The target is a nucleotidyltransferase domain-containing protein from Cysteiniphilum.

Target sequence: MLLRDKDHKLLVVLANNTIKTPCEIWVYGSRVDGSAHEASDLDLVIRSHDLKPLHTSELQAFKEAIQISNIPILVQVLDWARIPKVFHENILKRYAILKPLS

Starting nanobody, numbered sequentially rather than by an antibody scheme: QVQLQESGGGLVEAGGSLRLSCLGSGLISNLIVMGWFRQAPGKEREFVASITVEIDDTNYADSVKGRFTISRDNAKNTVYLQMSSLKPEDTAVYYCAGYFAGIGLVWGQGTQVTVSS

All structures and changes in binding described here are predictions, not measurements.

## Round 1: E54R and Y99N

Taken together, E54R and Y99N appear to disfavor binding in the prediction. In the starting nanobody, E54 in CDR2 lies against target V13 and hydrogen-bonds to N17, while Y99 in CDR3 rests on target T18, A61 and E64. The variant cannot be placed reliably on the target. Either the charge reversal or the loss of the aromatic ring could be responsible.

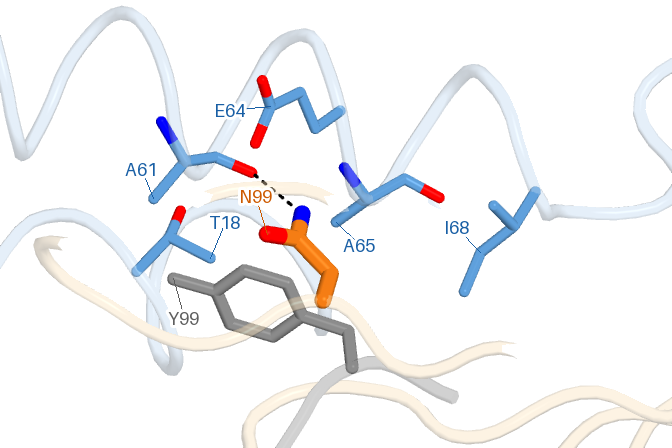
Y99N beside target T18, A61 and E64, with the old side chain in gray, the new one in orange and target residues in blue. Here and below, any dashes link polar atoms that lie close in one sampled model; a bond that most other predictions lack is treated as absent in the text.

## Round 2: G35L and E54D

The G35L/E54D variant is predicted to be a worse binder than the starting design, and its position is uncertain. G35 in CDR1 only grazes target I68, and leucine may not fit in its place. Aspartate keeps the charge of E54 but is shorter, which could put target N17 out of reach.

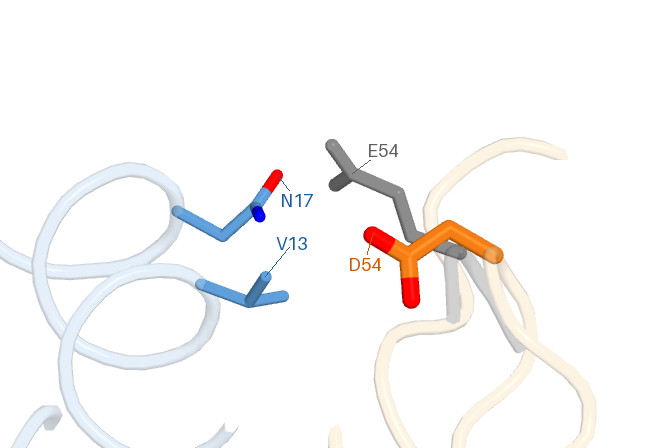
E54D near target V13 and N17, with the variant superimposed on the earlier design's pose.

## Round 3: V33I

V33I weakens predicted binding. V33 in CDR1 nestles against target A65, I68 and S69. Isoleucine adds just one methylene group, yet no dependable arrangement of the complex emerges, suggesting little spare room.

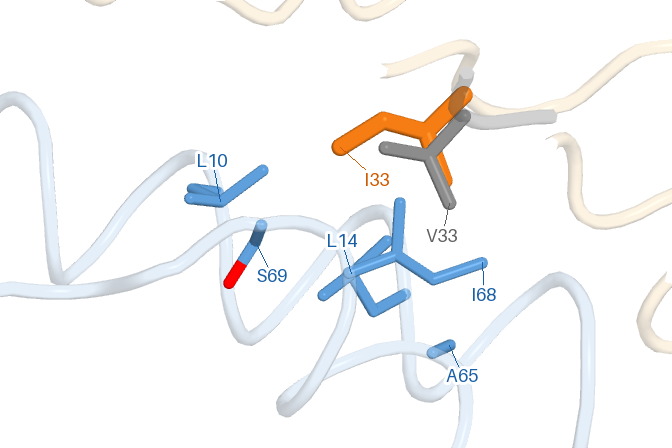
V33I among target A65, I68 and S69.

## Round 4: S50Q and D57V

The model estimates that S50Q with D57V diminishes binding. In CDR2, S50 hydrogen-bonds to the backbone of target S69, and D57 forms a salt bridge with target K6. Glutamine may be too long for the first interaction, and valine cannot make the second. With the variant's placement unresolved, neither explanation can be singled out.

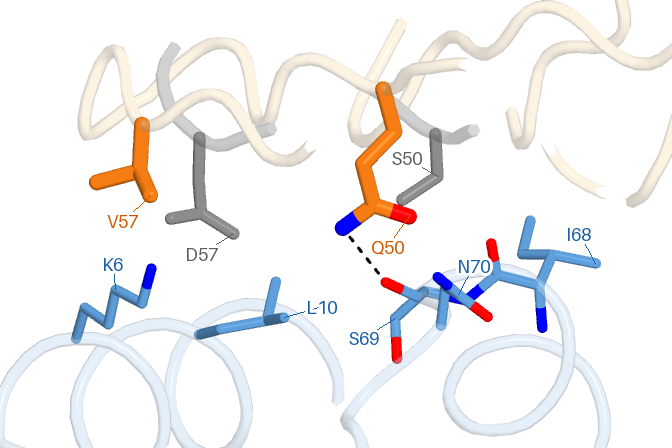
S50Q and D57V near target K6 and S69.

## Round 5: S50N and L105K

As a pair, S50N and L105K appear to disfavor binding, and the model settles on no clear pose. Asparagine is bulkier than the serine that meets target S69. In CDR3, lysine brings a charge to where L105 lies against target I68. Both losing variants at position 50 enlarge it, but both also carry another substitution.

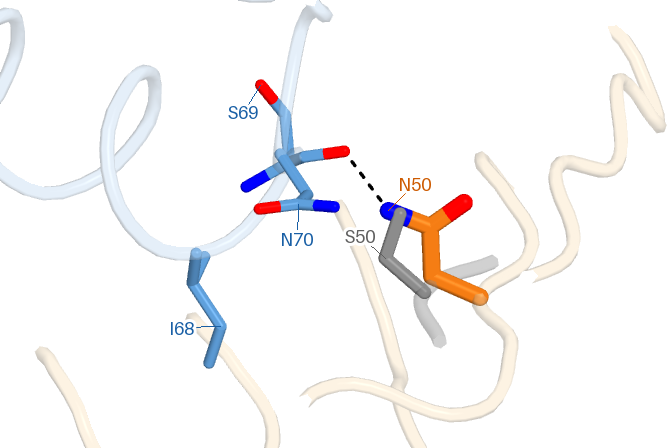
S50N beside target I68, S69 and N70.

## Round 6: V33K

The V33K variant is expected to bind less well than the starting design. Its contacts cannot be assigned with confidence, but a long, charged side chain is plausibly a poor match for the close, largely nonpolar site at target A65 and I68.

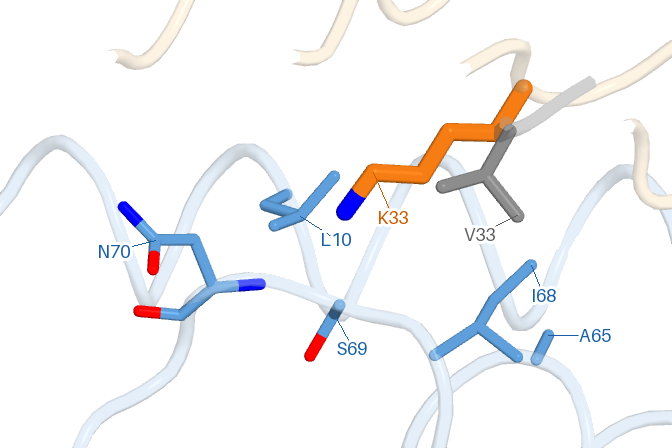
V33K near target A65, I68 and S69.

## Round 7: N59Q and Y99L

Together, N59Q and Y99L strengthen predicted binding. N59 in CDR2 hydrogen-bonds to the backbone of target S69, whereas Q59 only brushes K6, L10, S69, N70 and P72. L99 trades the tyrosine's contacts with target T18, A61 and E64 for one with A65. Target K6 also loses its salt bridge to binder D57 and its hydrogen bond to the T58 backbone.

These contacts do not explain the gain, and neither substitution can be credited alone. Both are carried forward in the best design so far.

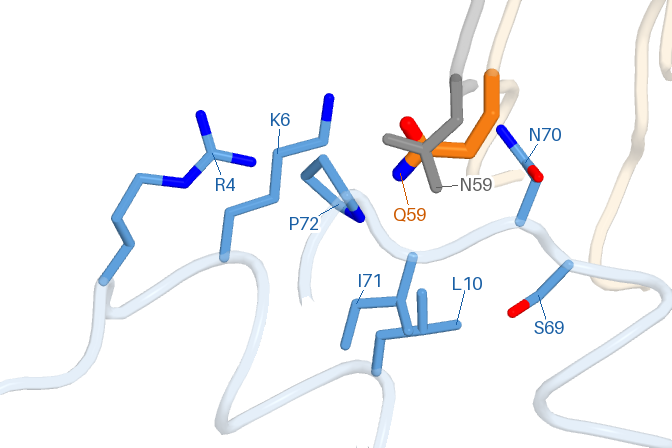
N59Q near target K6, L10, S69, N70 and P72.

## Round 8: L105R

The model estimates that L105R boosts binding, and it is kept. L105 now lies against target E64 and I68. Arginine preserves those contacts and adds a salt bridge to E64, although binder F37 loses touch with I68.

The likely advantage is that arginine combines a hydrocarbon stem for packing with a charged tip for the neighboring carboxylate. Lysine at this position accompanied a loss in round 5, but it came with S50N in a different background, so the two are not directly comparable.

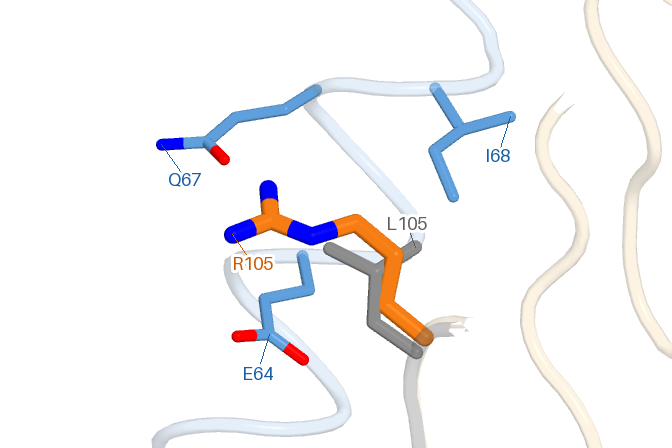
L105R beside target E64, Q67 and I68.

## Round 9: T52S and I55P

Taken together, T52S and I55P appear to disfavor binding strongly, leaving no trustworthy model of the complex. These CDR2 residues cover a target helix, T52 at L10 and I55 at K9, L10 and V13. Both substitutions remove nonpolar surface, and proline may also distort the loop.

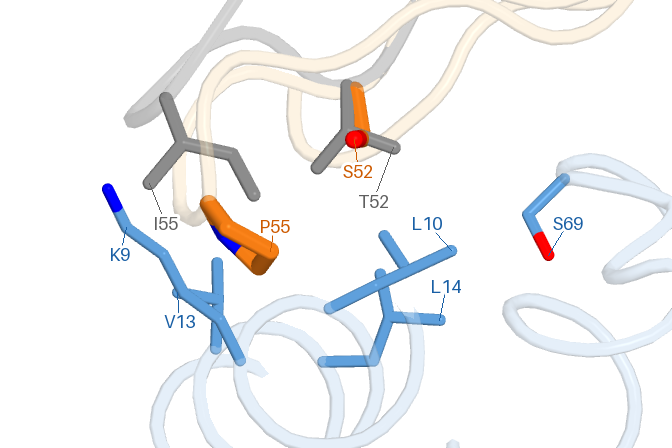
I55P and T52S near target K9, L10 and V13, with the variant overlaid on the earlier design's pose.

## Round 10: V33I

In the updated background, the V33I variant is predicted to be a worse binder than the best design so far. I33 touches the same target residues as valine, A65, I68 and S69, while binder I55 loses contact with target K9. The extra bulk may nudge the nanobody slightly out of position.

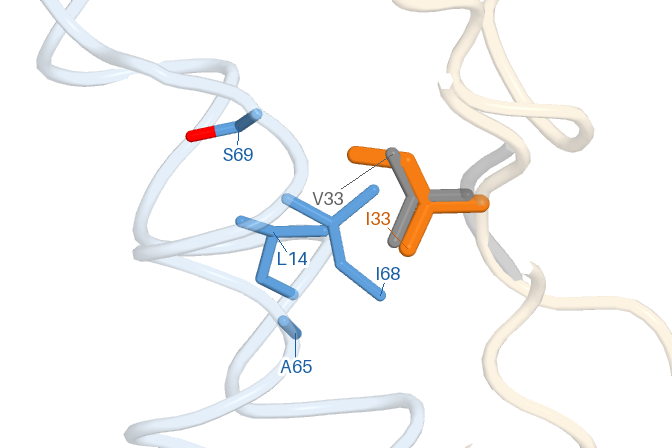
V33I against target L14, A65, I68 and S69.

## Round 11: T52N

T52N greatly weakens predicted binding, and the variant has no well-defined pose. Threonine offers a compact, branched side chain with a methyl group next to target L10. Asparagine's amide probably suits that nonpolar neighbor poorly. Serine, part of the losing pair in round 9, also lacks the methyl.

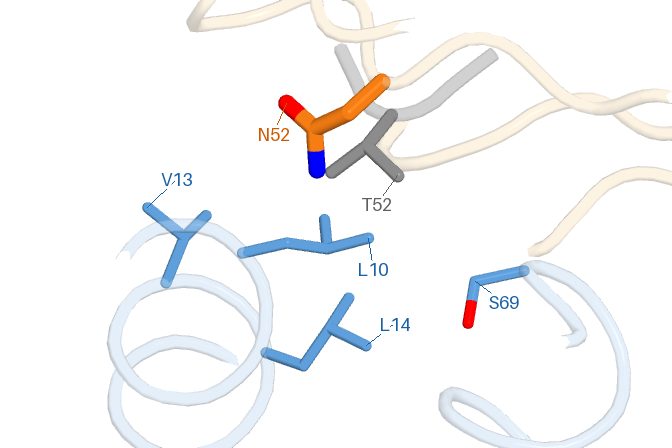
T52N near target L10, V13 and L14.

## Round 12: D57Q

The model estimates that D57Q boosts binding, and it is carried forward. In the current model, D57 again forms a salt bridge with target K6 and also touches L10. Q57 instead lies along K6 and hydrogen-bonds to its backbone. Glutamine is longer and, unlike aspartate or valine, can donate a side-chain hydrogen bond. That may be worth more than an ion pair with a flexible lysine.

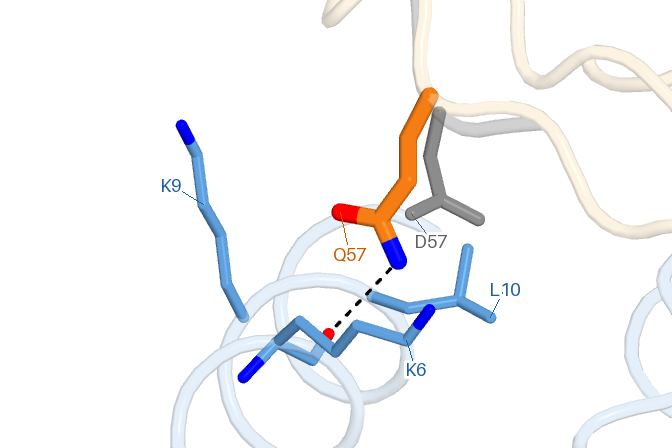
D57Q near target K6, K9 and L10.

## Round 13: I55E

Taken on its own, I55E appears to disfavor binding strongly in the model. Isoleucine covers target K9, L10 and V13, whereas glutamate scarcely reaches V13 and forms no salt bridge with K9.

Other contacts shift too. Binder T52 moves from L10 to V13, Q57 meets K9 but loses its hydrogen bond to K6, R105 no longer packs against E64, and F47 meets S69. A nonpolar side chain at 55 thus seems to help seat the whole interface.

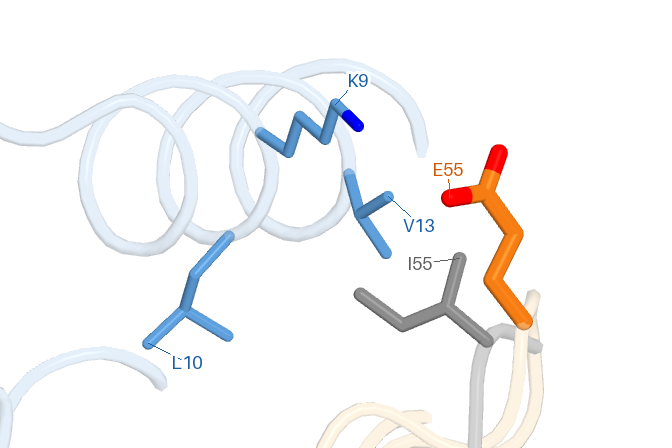
I55E beside target K9, L10 and V13.

## Round 14: I55M and L99N

The I55M/L99N variant is expected to bind far less well than the best design so far, and its orientation is uncertain. Methionine is nonpolar but lacks the branched shape that I55 presents to target L10 and V13. Asparagine replaces the leucine against target A65 with a polar group. N99 also featured in the loss in round 1, though it is never tested alone.

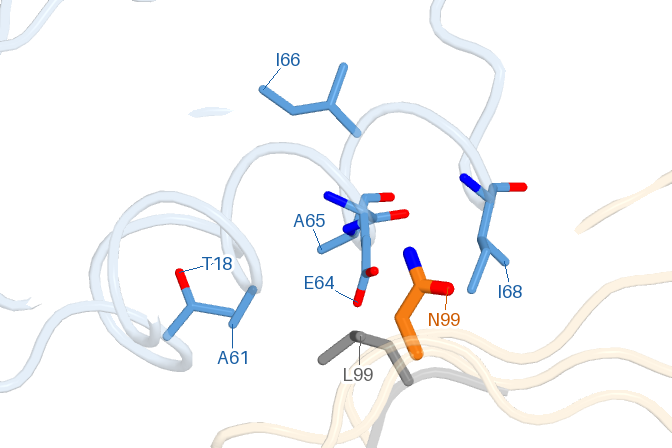
L99N near target A61, E64 and A65, with the variant placed on the earlier design's pose.

## Round 15: I32V

I32V strengthens predicted binding and is retained. This CDR1 residue touches target N17 both before and after the substitution. The smaller side chain may fit more comfortably, but the contacts offer no clear explanation.

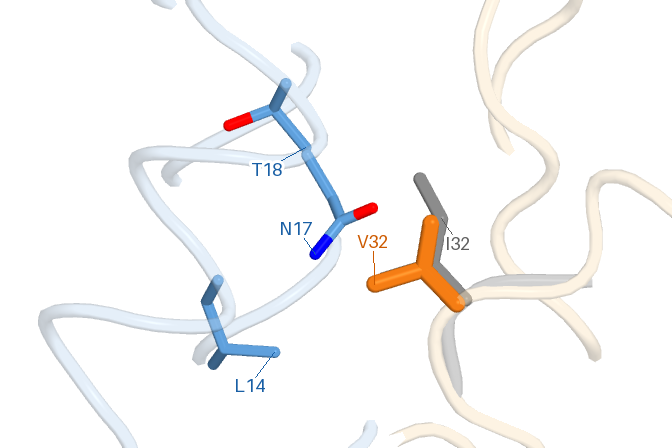
I32V beside target L14, N17 and T18.

## Round 16: V33I

The model estimates that V33I diminishes binding in this background too. Both side chains meet target L14, A65, I68 and S69. Binder R105 gains a backbone hydrogen bond with target E64, but S50 no longer packs against S69, nor I55 against L10. Again, added bulk at 33 seems to loosen packing elsewhere.

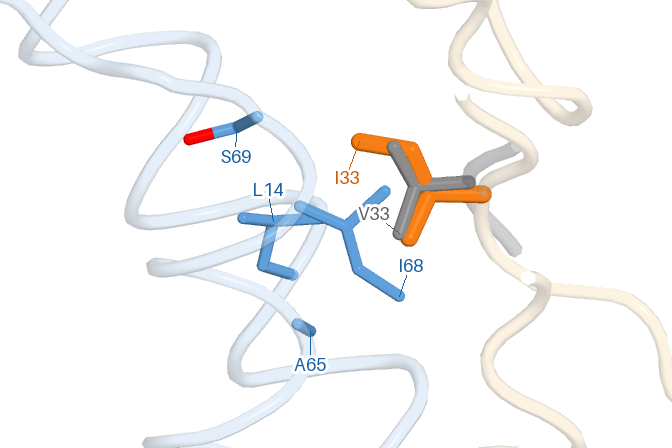
V33I among target L14, A65, I68 and S69.

## What the target asks of a binder

The best design overall comes from round 15 and carries I32V, D57Q, N59Q, Y99L and L105R. It is predicted to bind far better than the start, with a confidently modelled interface.

Final sequence: QVQLQESGGGLVEAGGSLRLSCLGSGLISNLVVMGWFRQAPGKEREFVASITVEIDQTQYADSVKGRFTISRDNAKNTVYLQMSSLKPEDTAVYYCAGLFAGIGRVWGQGTQVTVSS

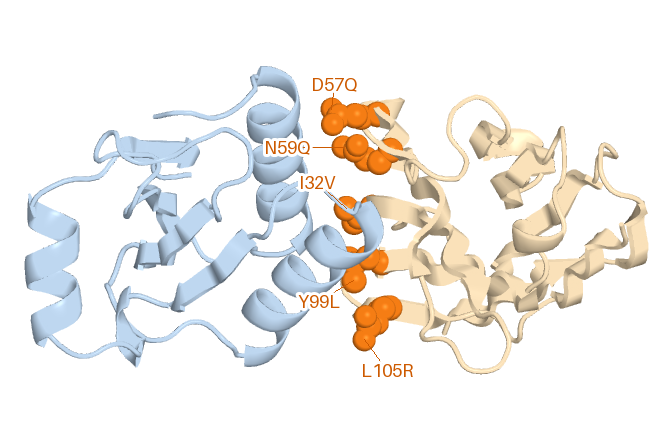
The final complex, with the target in pale blue, the binder in pale orange and side chains that differ from the start as orange spheres.

The predictions favor closely fitted, largely nonpolar side chains against the target's helices. Binder V33 sits among target L14, A65, I68 and S69, while T52 and I55 cover L10 and V13. Valine is preferred to isoleucine at 32, beside target N17. L99 meets target A65, though its benefit is seen only together with Q59. Framework F37 and F47 rest on target I68 and N70, and neither is varied.

Around this core, the predictions favor polar groups that reach specific partners. Binder Q57 bonds to the backbone of target K6, and R105 lies on I68 while pairing with E64 and hydrogen-bonding to Q67. The original S50 and E54 keep their hydrogen bonds to the target's S69 backbone and N17.

The clearest things to avoid are isoleucine or lysine at 33, asparagine at 52 and glutamate at 55. Enlarging 35 or 50, replacing E54, proline or methionine at 55, and asparagine at 99 also accompany predicted losses, as do T52S, D57V and L105K, but only in pairs, so the case against each is weaker.